Target, a bacterial TIGR00153 family protein: MRSIAKVFGRSPFVPLQMHMEKVAECVKQIPDVVAAYRREESETVEALRKKISRLEHEADALKHDIRNSLPRGLFLPVERVSLLQILSLQDSIANRAENIGVLLTMKQARSFPGFDDRFDDFLGKTIETFELARSVIDQLDELLETGFGGLEAQTVKELTDMVAYKEHEVDVIQGVLLRELLAHEDEVSYGDFFLWTRILRQVSSIADRSERLAIAVRMTLETS

Starting minibinder: HERFSASNVRRIAREVADAGGDFYQLVSAVVKRFAESLSDDEAWDIFDWSSAYENANPKASFDTQLDALLRHLREHHGLSDLD

Folding the sequences together gives this model.
Amino acid sequence: MRSIAKVFGRSPFVPLQMHMEKVAECVKQIPDVVAAYRREESETVEALRKKISRLEHEADALKHDIRNSLPRGLFLPVERVSLLQILSLQDSIANRAENIGVLLTMKQARSFPGFDDRFDDFLGKTIETFELARSVIDQLDELLETGFGGLEAQTVKELTDMVAYKEHEVDVIQGVLLRELLAHEDEVSYGDFFLWTRILRQVSSIADRSERLAIAVRMTLETS
Amino acid sequence: HERFSASNVRRIAREVADAGGDFYQLVSAVVKRFAESLSDDEAWDIFDWSSAYENANPKASFDTQLDALLRHLREHHGLSDLD
Repeated sequence: MRSIAKVFGRSPFVPLQMHMEKVAECVKQIPDVVAAYRREESETVEALRKKISRLEHEADALKHDIRNSLPRGLFLPVERVSLLQILSLQDSIANRAENIGVLLTMKQARSFPGFDDRFDDFLGKTIETFELARSVIDQLDELLETGFGGLEAQTVKELTDMVAYKEHEVDVIQGVLLRELLAHEDEVSYGDFFLWTRILRQVSSIADRSERLAIAVRMTLETS
Repeated sequence: HERFSASNVRRIAREVADAGGDFYQLVSAVVKRFAESLSDDEAWDIFDWSSAYENANPKASFDTQLDALLRHLREHHGLSDLD
């Protein structure tokens, strides 16, 4: 495997891929922490929250290393500001995963029949949106090597369109969940309702940030 | 090129709003238009700050978001009141 120092001198995209791997580790924990939360396993929820926080800290440290080592050569393949924008979007996704873990430690919020299944669909679609955006990052060196005229530009556009469609699906399910929470407001405390709306916001933000990421990558590659 | 000033940021905000853009597009436009005036650390801080701000203030209007951006740029990144 290449050391991070060697890669910084050759390609700015591999460090983004390494950072994204850490972000993906954070996101992959979310279903497990939600499942433990439903089982009211507070010690397991806290252990998983700590794991997500450690992974987020590792992603943040790598972000700092990438910024401090960003190439200053005469021939960057893309604008420096665009790389910083992509890195910031990736980091914000890890932050949202950490926020979900923290929120789930605050209170055992009540739910109602059908809520858990719809929340799982919402979370599943969010993770699908993230993974599709990640696939574009994972392929950056191959996409750049083959050029971005013709077929490769169409592929990136198609991936971005797919991410946008999946984010729209997440948005729709979020609206349904919020309406269901309001319709069952007599079955949950104000604190339960407030906590759920905060959790829904953090989950949907992962999908929204994934869409912004895919668009930012496409625009960066199309202008390079 | 454009001076890094409150009046020029407001002009960019008008352009973004007229195009139907949101706060994310405003922040992106500002950082890119003033890339020669901002260090990498400043650009990074503006992107990170705006992400945190947006998450904390989901109901803020575009005008409220613009005011917050101007304050952040003035306090941390040397935004000029000239012009």

All structures and outcomes described here were computed rather than measured, and real binding may differ.

## Variant 1: A43F

Binder A43, in helix 3, only grazed target L84. Introducing A43F greatly decreased predicted affinity relative to the starting design, which remained the reference. The variant could not be placed reliably on the target. A phenyl ring may have been too bulky for the space beside target L84.

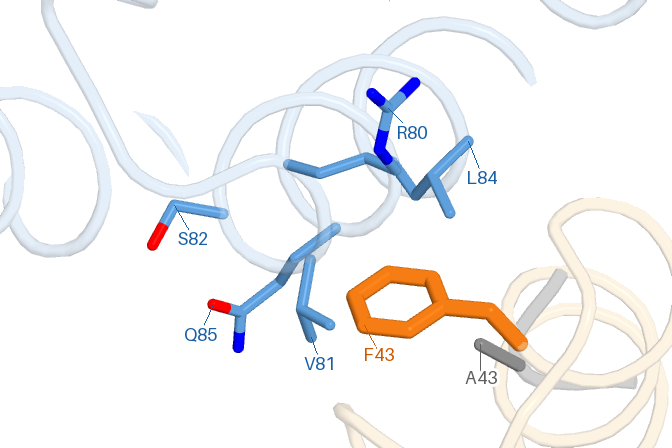
A43F overlaid on the reference pose near target R80, V81, L84 and Q85, with the old side chain gray, the new one orange and target residues blue. Here and below, any dashes link polar atoms that lie close in one sampled model; some don't hold up in repeat predictions, and the text doesn't count them.

## Variant 2: D41W/E54D

Binder D41 formed a salt bridge with target R67, while binder E54 paired with target R209 and R212 and made a backbone hydrogen bond to R201. The direction of predicted binding with D41W/E54D was sharply downward. No dependable complex emerged. Either replacing an acid with a large ring or shortening the other acid could have been responsible.

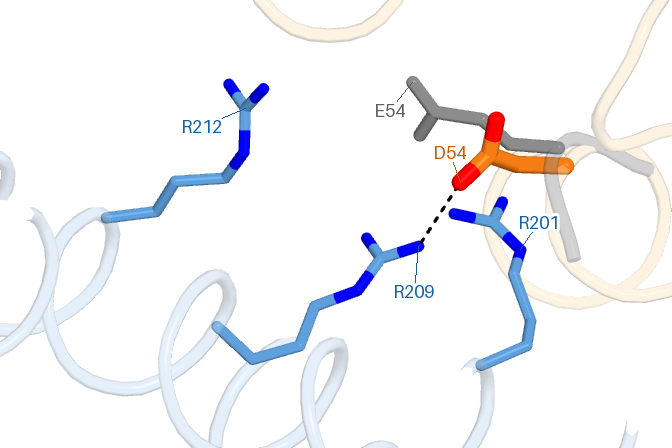
E54D with target R201, R209 and R212.

## Variant 3: D40E

Binder D40 lay against target R80 and L84, forming a salt bridge with the arginine. When D40E was introduced, the prediction was much looser binding. The binding mode became uncertain, leaving no contacts to explain the loss. Since the charge was conserved, side-chain length or local helix geometry may have mattered.

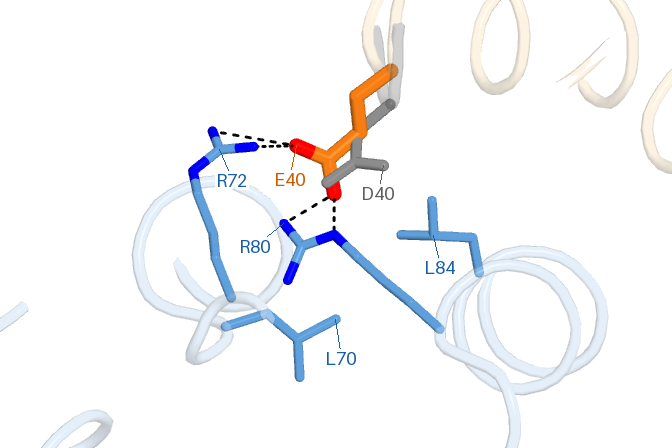
D40E with target L70, R72, R80 and L84.

## Variant 4: F47R

Binder F47, in helix 3, rested on target V81, Q85 and S88. With F47R introduced, predicted affinity fell steeply. No reliable bound structure was obtained. A flexible, charged side chain was probably a poor substitute for a flat ring on this uncharged patch.

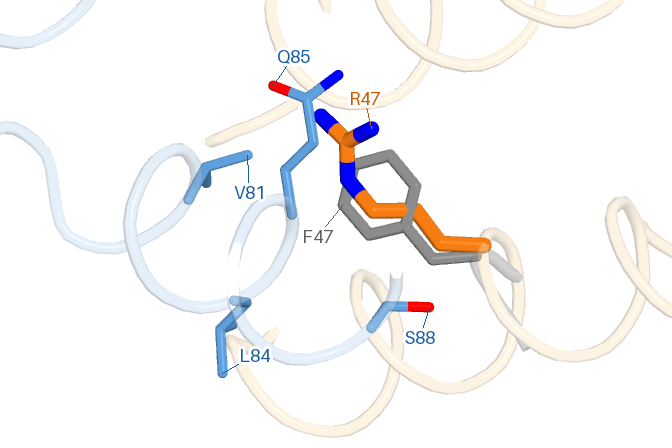
F47R overlaid on the reference pose, with target V81, L84, Q85 and S88.

## Variant 5: Y24K

Binder Y24, in helix 2, hydrogen-bonded to target Q85 and leaned on L89 and R212. Y24K brought a large decline in predicted binding. The binder's position on the target was left unresolved. Lysine would have put a positive charge near target R212, making repulsion a plausible cause.

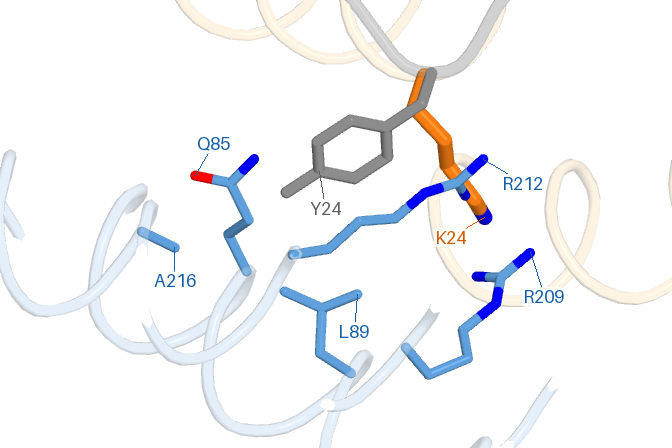
Y24K overlaid on the reference pose, with target Q85, L89, R209 and R212.

## Variant 6: S37D/S51D

Binder S37, in helix 2, had no consistent target contact, whereas binder S51, in helix 3, hydrogen-bonded to target R96 and R209. Introducing S37D/S51D greatly increased predicted affinity, and this variant became the reference.

Binder D51 formed salt bridges with the same arginines, while D37 still had no steady partner. Aspartate can accept hydrogen bonds from arginine while also offsetting its charge, so S51D was the likelier contributor, although neither change was tested alone.

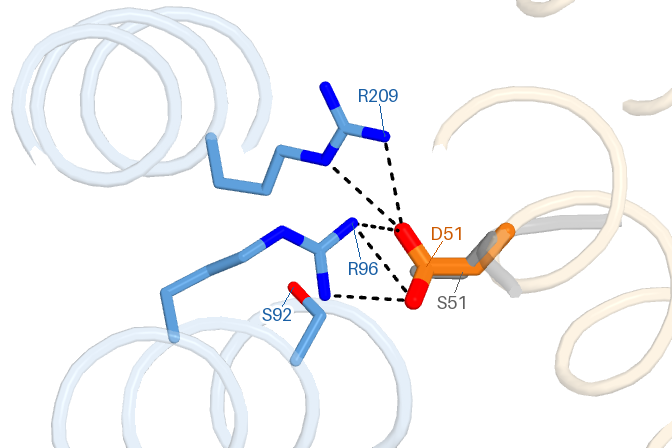
S51D with target S92, R96 and R209.

## Variant 7: Q25N/K32H/D41A

Binder Q25 had no lasting contact, K32 hydrogen-bonded to target Q85, and binder D41 paired with target R67. Predicted binding moved upward with Q25N/K32H/D41A, and the changes were carried into a new reference.

Binder H32 kept the bond to target Q85 and also lay against V81. Binder N25 brushed target R212, and binder A41 had no stable partner. Elsewhere, binder V31 and A35 met target V81, and the salt bridge to target R212 passed from binder E54 to D22. Better burial of the hydrophobic target V81 may have outweighed the lost pairing with R67, but no single change could be credited.

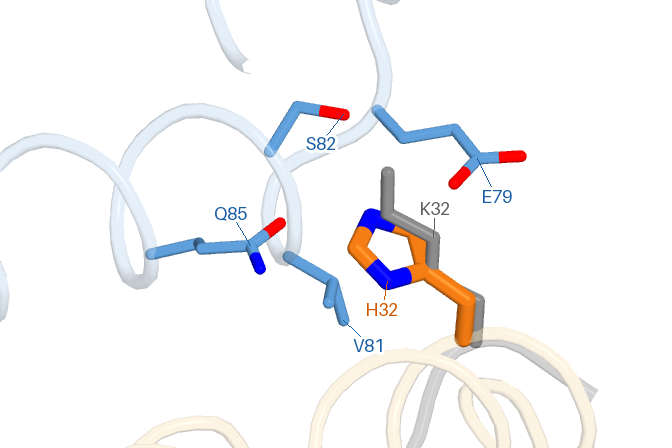
K32H with target E79, V81, S82 and Q85.

## Variant 8: P58R

Binder P58, in a loop, sat against target R201. When P58R was introduced, modelled binding became looser. The new arginine still touched target R201, but the neighbouring positive charges probably repelled each other.

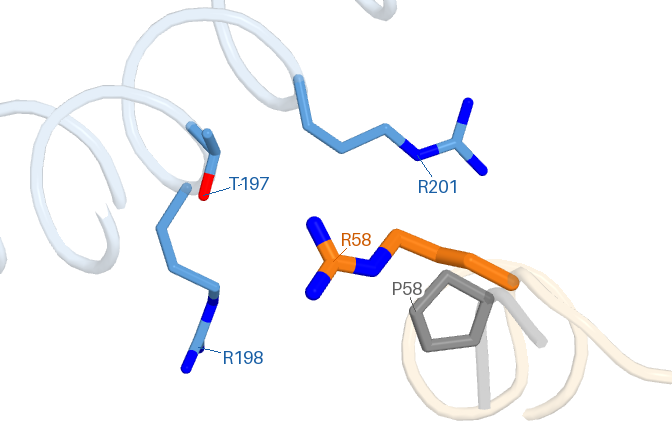
P58R with target T197, R198 and R201.

## Variant 9: F47I

In the reference, binder F47 covered target L84, Q85 and S88. With F47I introduced, computed affinity fell sharply. No trustworthy placement was found. Hydrophobicity alone was apparently insufficient, perhaps because the shorter, branched isoleucine could not span the same surface as the ring.

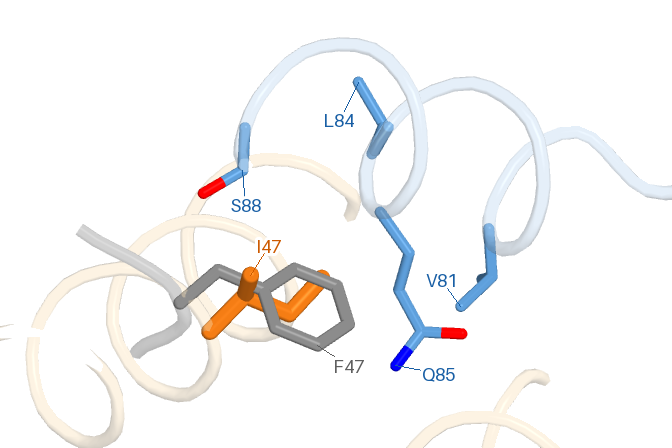
F47I with target V81, L84, Q85 and S88.

## Variant 10: N25E/D48K/D51S

On the binder, N25 skimmed target R212, D48 sat near the like-charged target D91, and D51 bridged target R96 and R209. N25E/D48K/D51S gave a large decline in predicted binding, with no credible complex to inspect.

Removing the charge of binder D51 was a likely cause. Binder K48, although opposite in charge to target D91, may also have been repelled by target K63 and R67. These effects could not be separated.

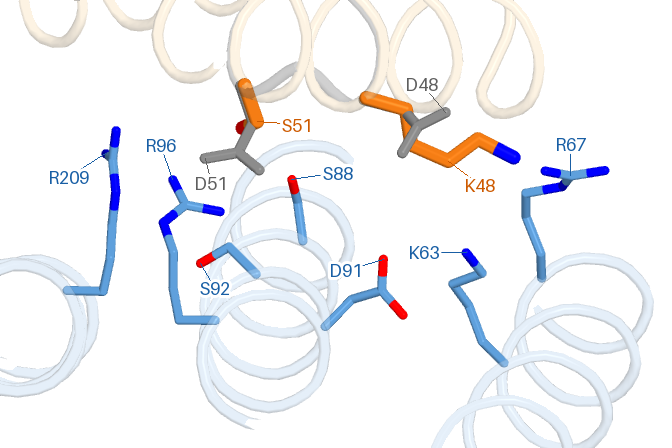
D48K/D51S overlaid on the reference pose, with target K63, R67, D91, R96 and R209.

## Variant 11: P58E

Binder P58 contacted target R201 without offering it a countercharge. Introducing P58E left predicted affinity essentially unchanged, and the reference was kept.

Binder E58 retained the contact and added a salt bridge, while binder E54 regained a backbone hydrogen bond to target R201 and a salt bridge to R212. The cost of taking these charges out of water, or of losing proline's rigidity, may have cancelled the benefit.

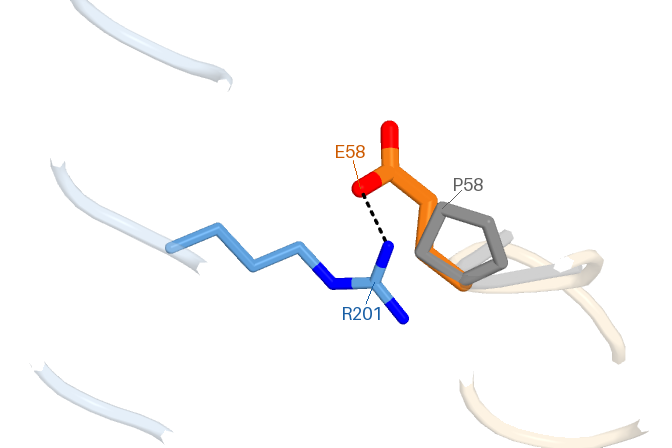
P58E with target R201.

## Variant 12: V31I

Binder V31, in helix 2, touched target V81. Predicted binding showed no clear direction with V31I, which was not carried forward. Isoleucine met the same residue, suggesting that its extra carbon added little. The salt bridge to target R212 shifted from binder D22 to E54.

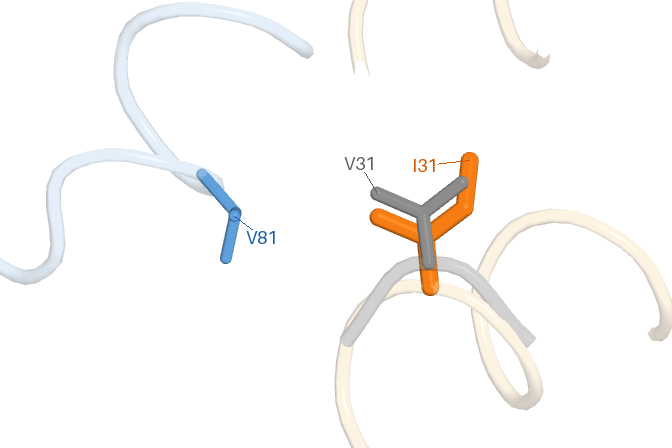
V31I with target V81.

## Variant 13: Y24L/S28D/D40P

Binder Y24 and S28 hydrogen-bonded to target Q85, with the tyrosine also resting on target L89 and R212. Binder D40 paired with target R80 and touched L84. When Y24L/S28D/D40P was introduced, much looser binding was predicted.

The bound arrangement was too uncertain to interpret. Disrupted hydrogen bonding, the loss of a partner for target R80, or distortion of binder helix 3 by proline could each have contributed.

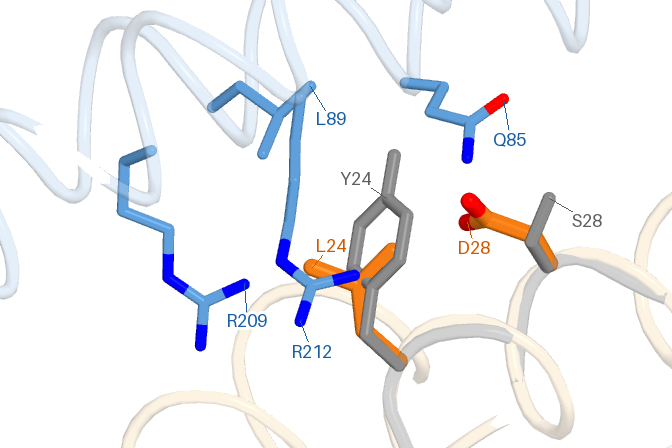
Y24L/S28D overlaid on the reference pose, with target Q85, L89, R209 and R212.

## Variant 14: S28H/N55H

Binder S28 hydrogen-bonded to target Q85, while binder N55 lay against target R96 and hydrogen-bonded to Q202. With S28H/N55H introduced, predicted affinity fell a long way.

Binder H28 kept the bond to target Q85 and reached M219. Binder H55 bonded to target R96 and R201 instead of Q202. Binder H32 lost its bond to target Q85, and binder E54 replaced D22 at target R212. The larger rings may have disturbed the polar network, but the contacts did not clearly explain so large a loss.

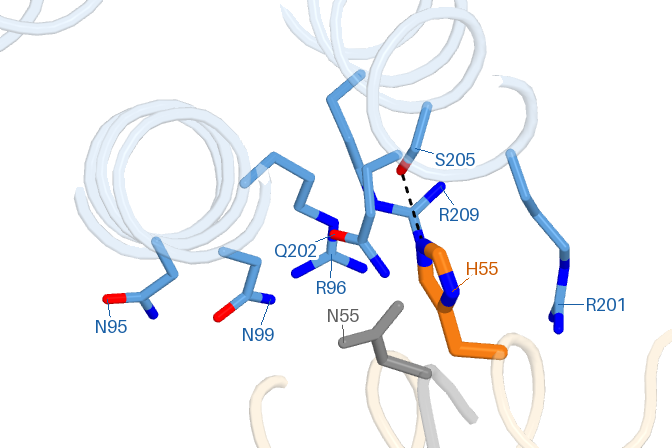
N55H with target R96, N99, R201 and Q202.

## Variant 15: F47W

The ring of binder F47 lay across target L84, Q85 and S88. F47W produced a decline in predicted binding. Tryptophan stayed on target Q85 and S88 but lost L84. An aromatic face seemed to preserve the binding mode, with the larger indole fitting less well.

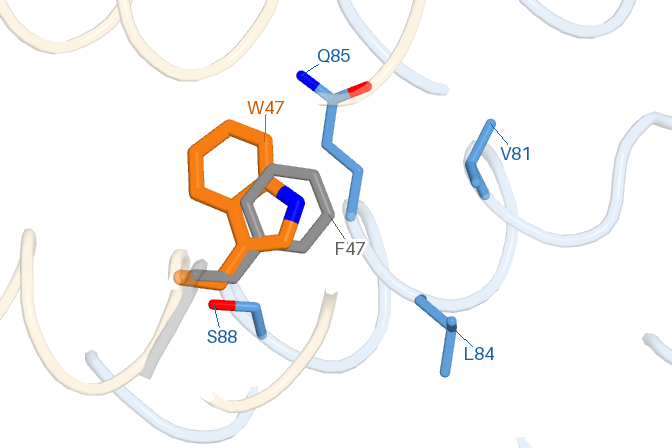
F47W with target V81, L84, Q85 and S88.

## Variant 16: W44L

Binder W44, in helix 3, pressed against target K63, R67, L87 and S88. Introducing W44L increased predicted affinity, and this variant became the reference.

Leucine gave up target L87 but kept the other contacts. Binder A41 now touched target R67, and binder D48 formed a salt bridge with target K63 and a hydrogen bond to S88, no longer sitting close to target D91. The smaller side chain probably let its neighbours settle into better positions.

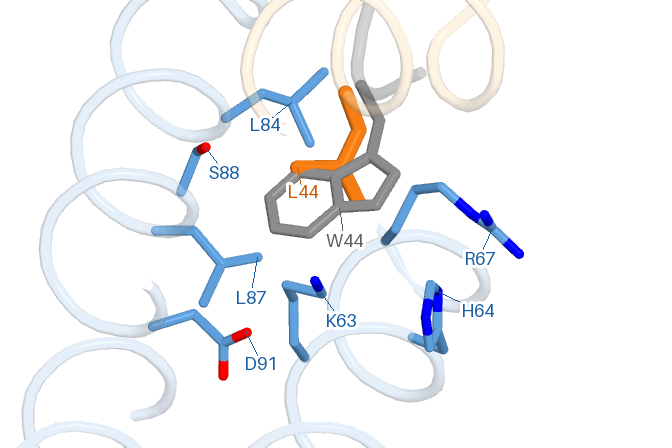
W44L with target K63, R67, L87, S88 and D91.

## Variant 17: F47Q

Binder F47 still rested on target L84, Q85 and S88. Predicted binding went steeply downward with F47Q. The variant had no well-defined position on the target. Glutamine offered hydrogen bonds, but these presumably could not replace the broad nonpolar face of phenylalanine.

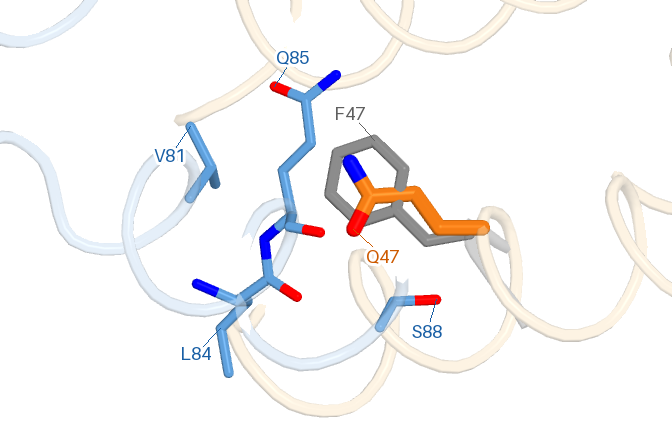
F47Q overlaid on the reference pose, with target V81, L84, Q85 and S88.

## Variant 18: Y24Q/A43V

Binder Y24 hydrogen-bonded to target Q85 and touched L89 and R212, while binder A43 only just reached target V81 and L84. When Y24Q/A43V was introduced, predicted binding held about steady, and the reference was kept.

Binder Q24 retained only target R212, while binder V43 sat more firmly on target V81 and L84. Binder A35 and L38 gained backbone hydrogen bonds to target R80, with the alanine leaving target V81. Binder F47 exchanged target L84 and S88 for V81. Gains and losses may have balanced, or each change may have been nearly neutral.

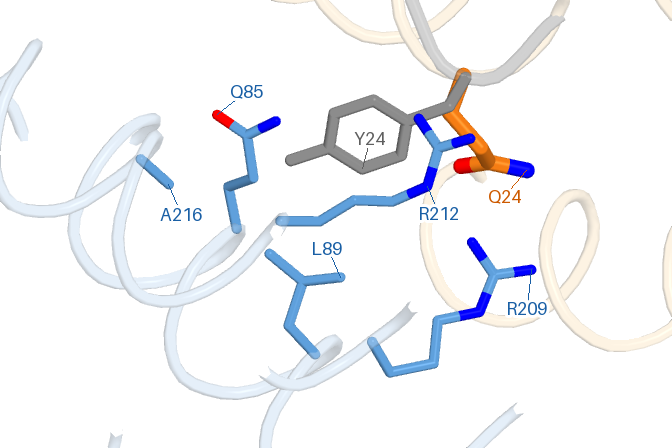
Y24Q with target Q85, L89, R209 and R212.

## Final design

The best design carried Q25N/K32H/S37D/D41A/W44L/S51D. It had a confidently modelled interface and was predicted to bind far better than the starting design.

Final sequence: HERFSASNVRRIAREVADAGGDFYNLVSAVVHRFAEDLSDAEALDIFDWSDAYENANPKASFDTQLDALLRHLREHHGLSDLD

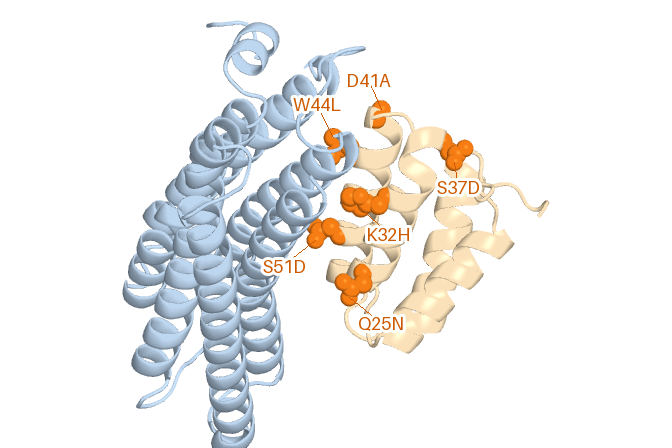
The final complex, with the target pale blue, the binder pale orange and side chains that differ from the start as orange spheres.

## What the predictions favored

The predictions favored a binder that covered the uncharged patch at target V81, L84, Q85 and S88 and placed acids against the surrounding basic residues. At the centre, binder position 47 preferred phenylalanine: tryptophan was worse, and arginine, isoleucine and glutamine were far worse. Nearby, leucine suited position 44 better than tryptophan. In helix 2, binder V31, H32 and A35 covered target V81, while binder Y24, S28 and H32 offered hydrogen bonds to target Q85.

The favored acids were binder D51 facing target R96 and R209, D40 facing target R80, D48 facing target K63, and D22 facing target R212. Placement appeared to matter as much as charge. Glutamate could not replace binder D40, an added salt bridge at position 58 brought no clear gain, and D41 was dispensable in combination with other changes.

On the binder, the predictions disfavored positive charge at positions 24 and 58, phenylalanine at 43, and histidines together at 28 and 55. They tolerated isoleucine at 31, and glutamine at 24 paired with valine at 43.